Substitutions in a nanobody against glutathione S-transferase alpha-1

The target is the C-terminal domain of rat glutathione S-transferase alpha-1.

Target sequence: DMKERALIDMYTEGILDLTEMIMQLVICPPDQKEAKTALAKDRTKNRYLPAFEKVLKSHGQDYLVGNRLTRVDIHLLELLLYVEEFDASLLTSFPLLKAFKSRISSLPNVKKFLQPGSQRKLPV

Starting nanobody, numbered sequentially along the chain: EVQLVESGGGLVQPGRSLTLSCAASGFISSSNVVGWYRQAPGKQRELVAAIWLRVTKYADSVKGRFTISRDNAKNSIYLQMNSLRPEDTALYYCAAFSLSSEYSYWGQGTQVTVSS

Predicted starting complex, target first:
Amino acid sequence: DMKERALIDMYTEGILDLTEMIMQLVICPPDQKEAKTALAKDRTKNRYLPAFEKVLKSHGQDYLVGNRLTRVDIHLLELLLYVEEFDASLLTSFPLLKAFKSRISSLPNVKKFLQPGSQRKLPV
Amino acid sequence: EVQLVESGGGLVQPGRSLTLSCAASGFISSSNVVGWYRQAPGKQRELVAAIWLRVTKYADSVKGRFTISRDNAKNSIYLQMNSLRPEDTALYYCAAFSLSSEYSYWGQGTQVTVSS
């Protein structure tokens, strides 16, 4: 439905905002890395993760939108896996996101999608 | 161990196009940042384009002319270069960076020469 499509698009944009910040950290000159790392950690912990935790809390369902797997769940999972590798302590205060990460990554078709070289189409 | 091998470079006339390819052997996670850098003689290596997940970044000098893309199924990274200029002449490197920036992989480079 159109409301669900709008939510998927909105959440995708939020995920892409943080994704761009992290990419700029990875590729930035060495003398900028300390400042960009601090900013990325601050924004992750205080802006982006709280927003998605609140989404999951608001409906209590297993997925971000429509109580079904959509592409935005895959996008969020990918970001959470990076955040965990970057600094696992950032996830400490977000139990619903931690559960989400485990739940979505355990789905058989998602496991196949995340393997290197996968050609699987993102869910709609 | 990961190896990156670039191809597609060559001598071309101004205004023409080239597609650079980078084949990766070994495991490159879909979450790694990958990109293209270039180094002209006597200059420092500079970022040309990078892609992570679905976000792209381009050097200002190539915006609108170059497009980076990634094909995870083929374990390959591409750089489409349109409207080439003599200033684009350089050795072009493919690179992949770990999620934490602790290590990076680089190819040997492929030469692009834009000249009449």

All structures and binding effects described here are computed predictions, and none has been measured.

1. With S30D/R54H/K57L/E102R, the binder is predicted to hold the target far more tightly than the starting nanobody does. In CDR1, S30 has no stable partner, whereas D30 forms a salt bridge with target R120. In CDR2, R54 lies against target H75 and pairs its charge with E78; H54 keeps the H75 contact, hydrogen-bonds to E78 and also reaches target L122. Nearby, K57 rests on target I27, while L57 lies against target E20 and M23, where the methionine offers a good nonpolar partner for leucine. Position 102 in CDR3 makes no lasting contact in either form. The binder framework also engages a target loop, with D71 bonding to Q119 and N72 touching G117. This step alone cannot divide the credit among the substitutions. All four are carried forward as the parent sequence, the best design so far.

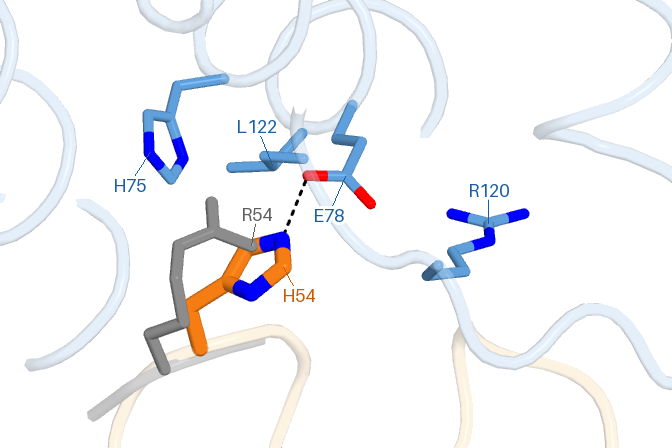
Close-up of R54H, with the old side chain in gray, the new one in orange, and target H75, E78, R120 and L122 in blue. Throughout, dashed lines are the polar contacts of just the one model drawn; some don't hold up in repeat predictions, and the text doesn't count them.

2. Computed for L99V: essentially unaltered binding relative to the parent sequence. In CDR3, L99 sits against target V26 and Y82, and the shorter valine reaches only V26. Elsewhere, binder F27 meets target P116, and binder D30 and S31 gain backbone hydrogen bonds to Y82. These additions may offset the lost packing. The parent sequence keeps L99.

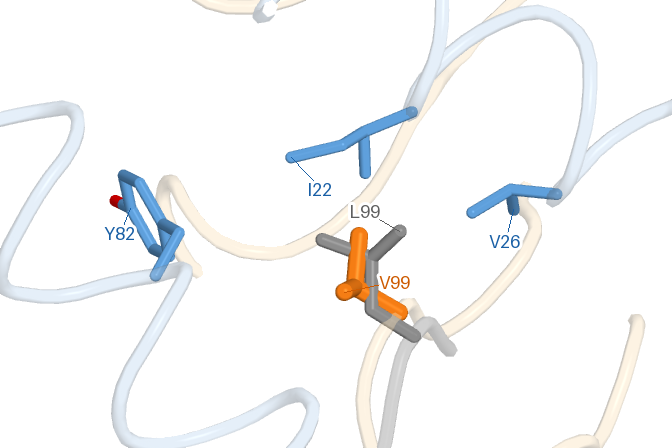
L99V, shown with target I22, V26 and Y82.

3. D30S/L57K/F97L/L99I is expected to weaken binding. Binder S30 hydrogen-bonds to target Y82 and R120 but cannot form the aspartate's salt bridge, and K57 leaves target E20 and M23 for I27. In CDR3, F97 covers target V26 and I27, while the smaller L97 covers only V26. I99 adds target I22 and E85 to the leucine's contacts, but binder L53 and H54 both lose hold of target E78. The losses plausibly outweigh the gains, though no single substitution can be blamed. The parent sequence stands.

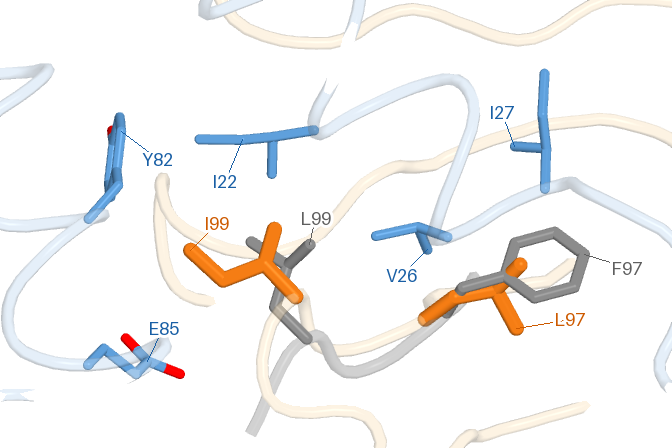
L99I and F97L, shown with target I22, V26, I27, Y82 and E85.

4. With H54G, the binder is modelled as binding far more loosely. The histidine packs against target H75 and L122 and hydrogen-bonds to E78, and glycine, lacking a side chain, keeps none of this. Binder D30 also ends up near the like charge of E78, and the hydrogen bonds from binder S31 to target E85 and from binder D71 to target Q119 disappear. A side chain able to reach H75 and E78 therefore seems to anchor this region. H54 is retained.

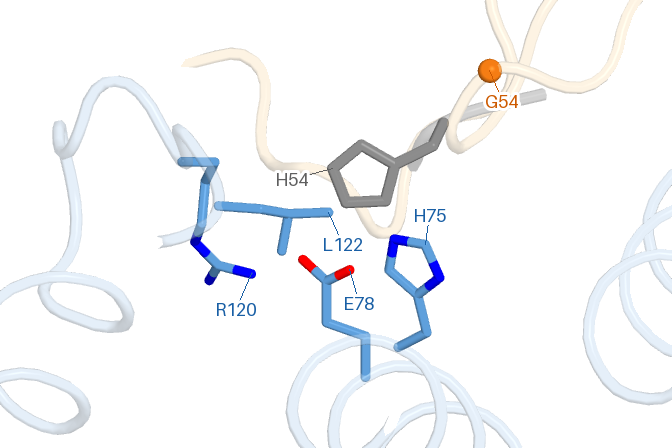
H54G, shown with target H75, E78, R120 and L122.

5. The computed result for W52N/V55Y/F97M/L99W is much weaker binding. In the parent's CDR2, W52 lies across target T19, I22, M23 and Y82, and V55 fits against target L16, T19, E20 and M23. Binder F97 and L99 cover the patch around target V26. The variant cannot be placed reliably on the target, so its contacts are unknown. Removing a broad aromatic surface while enlarging other side chains may spoil the fit. None of these substitutions is kept.

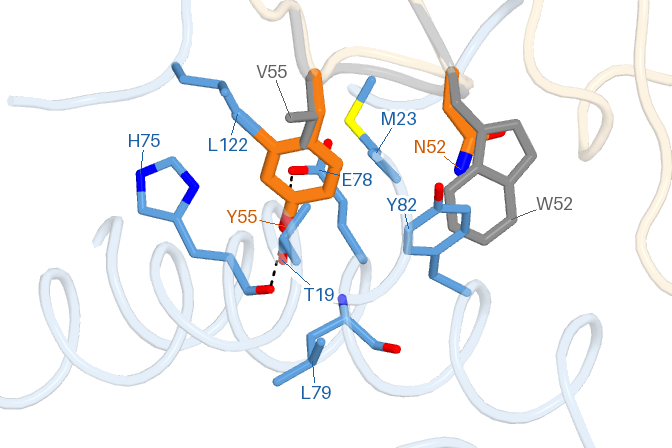
V55Y and W52N, with the old binder laid onto the new pose beside target T19, M23, H75, E78, L79, Y82 and L122.

6. D30S/V33I/H54G/S98G is expected to weaken binding greatly. S30 and G54 lose the contacts their predecessors make with target R120, H75, E78 and L122. In CDR1, V33 touches target M23, V26 and I27, but I33 touches only M23. Position 98 has no stable contact before or after. The binder shifts, bringing its F27 against target Q119, R120 and K121 and drawing its W52 away from target I22 and Y82. H54G is very damaging alone in step 4 and could account for the result, so little can be concluded about the other substitutions. The parent sequence is unchanged.

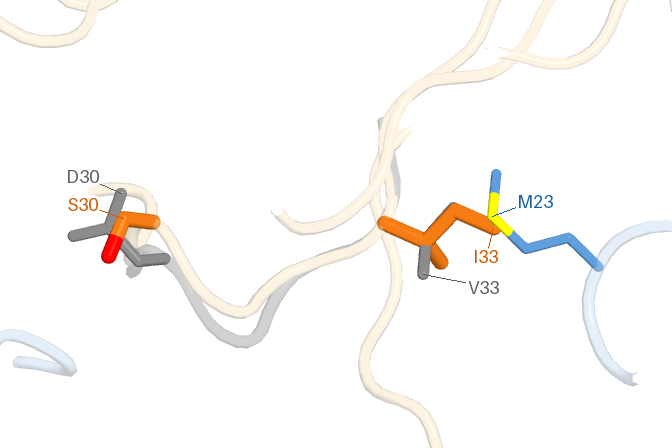
V33I and D30S, with the old binder laid onto the new pose beside target M23.

7. With L99I alone, the binder is predicted to bind slightly more tightly. Leucine packs against target V26 and Y82, whereas isoleucine only grazes a wider patch made of target I22, V26, Y82 and F86. Target Y82 also gains a backbone hydrogen bond with binder D30 and a contact with binder L53. Moving the branch point at constant size may help neighbouring residues settle, but so small a gain supports only a tentative explanation. I99 enters the parent sequence.

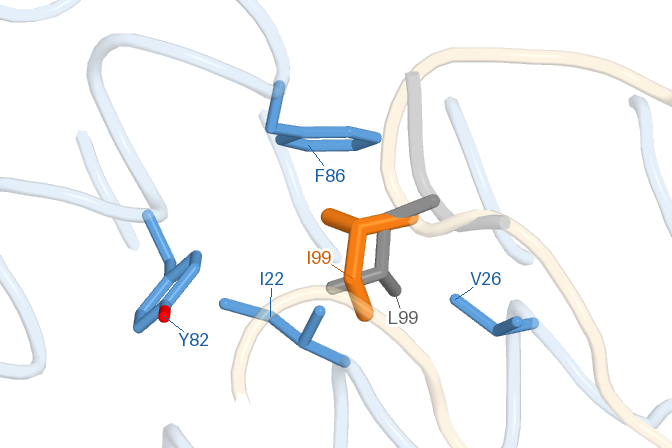
L99I, shown with target I22, V26, Y82 and F86.

8. Computed for S100T: about the same binding. In CDR3, S100 rests against target E85, while threonine, with its extra methyl group, finds no lasting contact. Binder I99 settles onto target Y82 and E85, and binder A73 forms a backbone hydrogen bond with target G117, but binder D30 and L53 lose their contacts with Y82. The exchanges appear to cancel, and S100 stays.

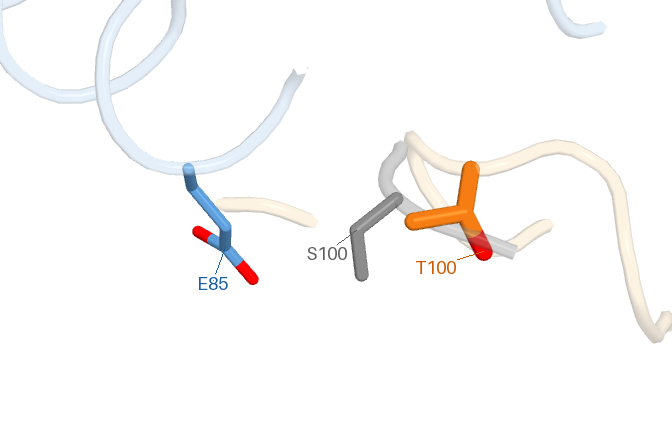
S100T, shown with target E85.

9. S98P is expected to improve binding. Serine and proline at this CDR3 position both merely brush target V26, so direct contacts do not explain the gain. Binder I99 picks up packing against target E85, although that also happens in step 8 without net benefit. Proline restricts the backbone, and one possibility is that it holds CDR3 in a shape suited to the target. P98 joins the parent sequence.

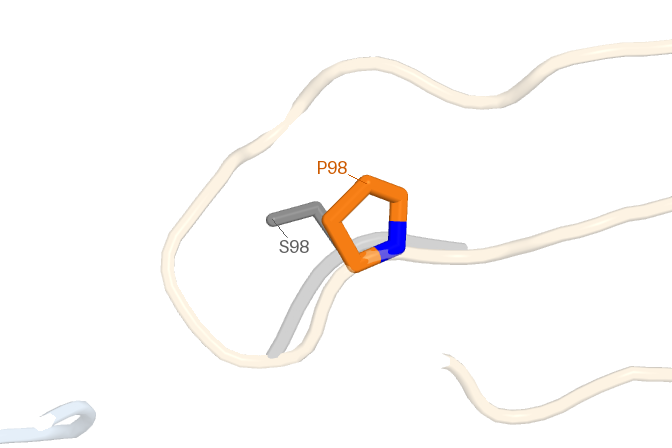
S98P, with no target residue close enough to be drawn.

10. With L53Y, the predicted grip on the target is far looser. In CDR2, L53 fits against target E78 and Y82, while tyrosine touches E78 and target L114 instead. Binder D30 loses its salt bridge with target R120 and its backbone bond with Y82, and bonds to target Q115. New contacts from binder S29 to target E85 and from binder W52 to E78 do not compensate. The bulky ring probably forces the neighbouring CDR1 to rearrange. L53 is retained.

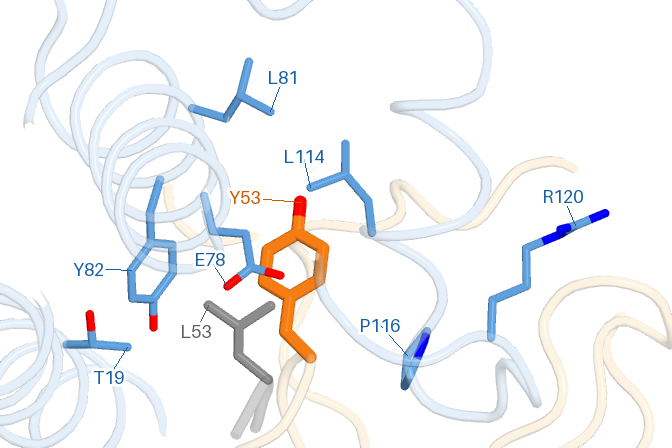
L53Y, shown with target T19, E78, L81, Y82, L114, P116 and R120.

11. For H54R/L57K/F97L/I99V, the computed binding is much weaker. R54 forms a salt bridge with target E78 and a hydrogen bond with H75, but lacks the histidine's contact with target L122. K57 again trades target E20 and M23 for I27, L97 gives up I27, and V99 moves from target V26, Y82 and E85 to I22 and F86. Binder R102 gains a salt bridge with E85. Added charge pairs apparently cannot make up for the disturbed packing, though the individual effects are not separated here. The parent sequence stands.

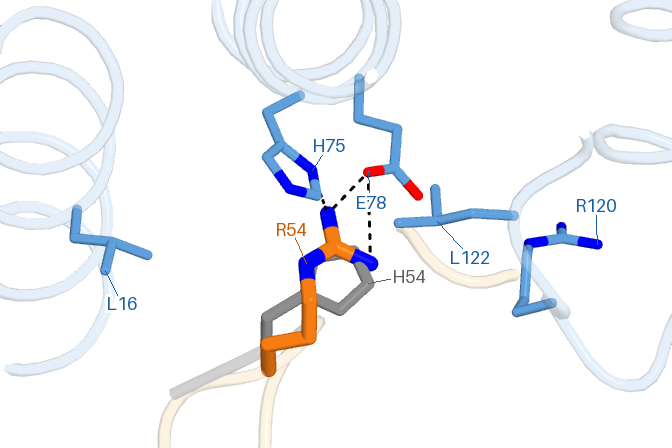
H54R, shown with target L16, H75, E78, R120 and L122.

12. W52A/V55W/L57Y/I99Y is expected to weaken binding severely. In the parent sequence, W52, V55 and L57 all converge on target M23, and I99 lies against target V26, Y82 and E85. No trustworthy bound arrangement emerges for the variant. As in step 5, the tryptophan is removed while large rings replace aliphatic side chains, which suggests a mismatch in shape without identifying its source. The variant is set aside.

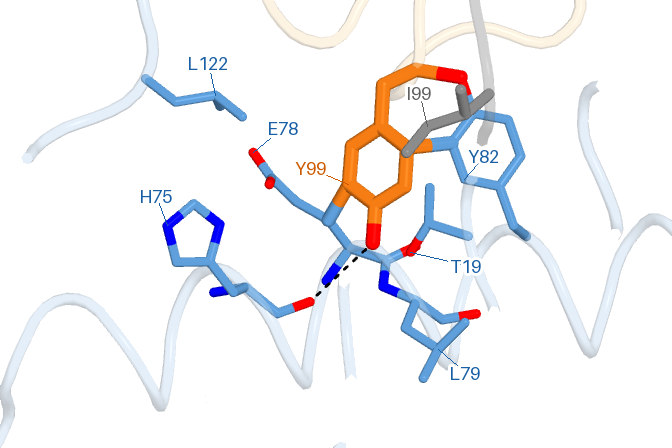
I99Y, with the old binder laid onto the new pose beside target T19, H75, E78, L79, Y82 and L122.

13. With L57K alone, the binder is modelled as binding far more loosely. Leucine packs against target E20 and M23, and with lysine the binder's placement becomes too uncertain to assign contacts. Earlier designs carrying K57 do dock, with the lysine on target I27. Although target E20 might seem to invite a positive charge, the site appears to favor nonpolar packing, which also suggests that K57L contributes to the gain in step 1. L57 stays.

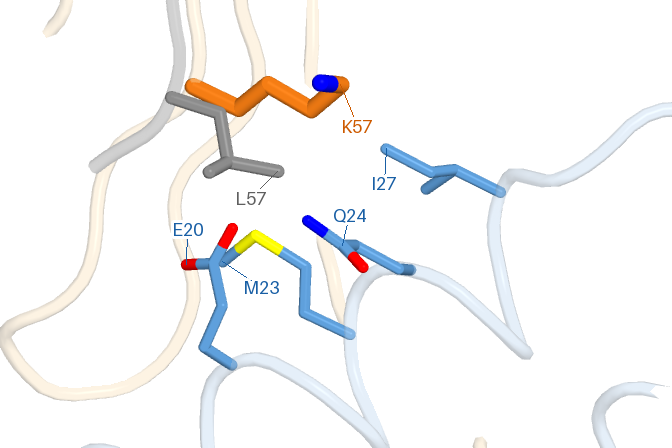
L57K, shown with target E20, M23, Q24 and I27.

14. Computed for I99Y: much weaker binding. Tyrosine keeps the isoleucine's contacts with target V26 and Y82 but loses E85. In CDR1, D30 loses its backbone bond with Y82, and S31 parts from both Y82 and E85, while a new hydrogen bond joins binder H54 to target H75. Since valine, leucine and isoleucine differ little at position 99, the ring is probably too bulky and disturbs the adjacent contacts. I99 is retained.

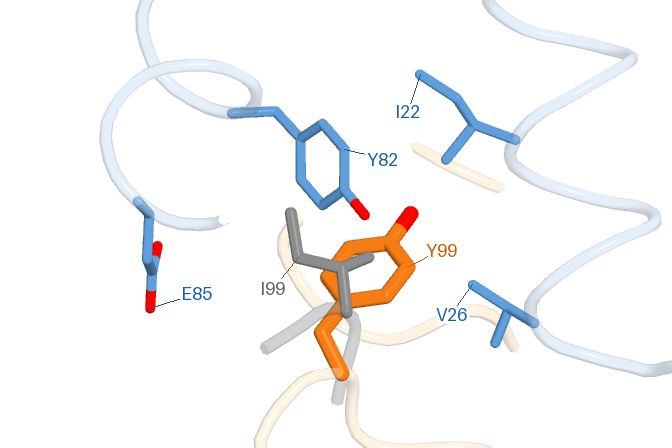
I99Y, shown with target I22, V26, Y82 and E85.

The best design overall comes from step 9 and carries S30D/R54H/K57L/S98P/L99I/E102R. It is predicted to bind far more tightly than the starting nanobody, and its interface is modelled with confidence.

Final sequence: EVQLVESGGGLVQPGRSLTLSCAASGFISDSNVVGWYRQAPGKQRELVAAIWLHVTLYADSVKGRFTISRDNAKNSIYLQMNSLRPEDTALYYCAAFPISSRYSYWGQGTQVTVSS

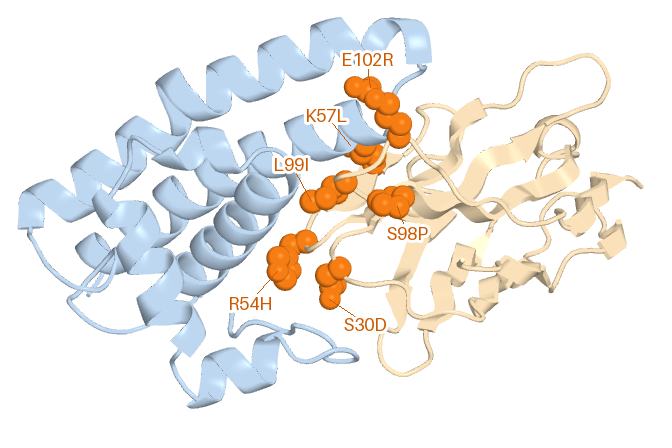
The whole final complex, with the target in pale blue, the binder in pale orange, and the side chains that differ from the start as orange spheres.

Against this target, the predictions favor close nonpolar packing along the helix from L16 to I27. Binder V33, W52, V55, L57, F97 and I99 supply it, helped by framework L47. Single substitutions support leucine over lysine at position 57 and a modest aliphatic side chain at 99, with isoleucine slightly ahead. The case for V33, W52, V55 and F97 rests on their contacts and on grouped substitutions. Proline is favored at 98, perhaps for its effect on loop shape.

Around this core, the predictions favor H54 reaching target H75, E78 and L122, and a compact L53 against target E78 and Y82. The best design also pairs an acidic D30 with target R120 and offers hydrogen bonds from S31 and S100 to target E85, although the separate value of these contacts is not established. The predictions argue against glycine at binder position 54, lysine at 57, tyrosine at 53 or 99, and combinations that remove W52 while crowding the interface with other large rings.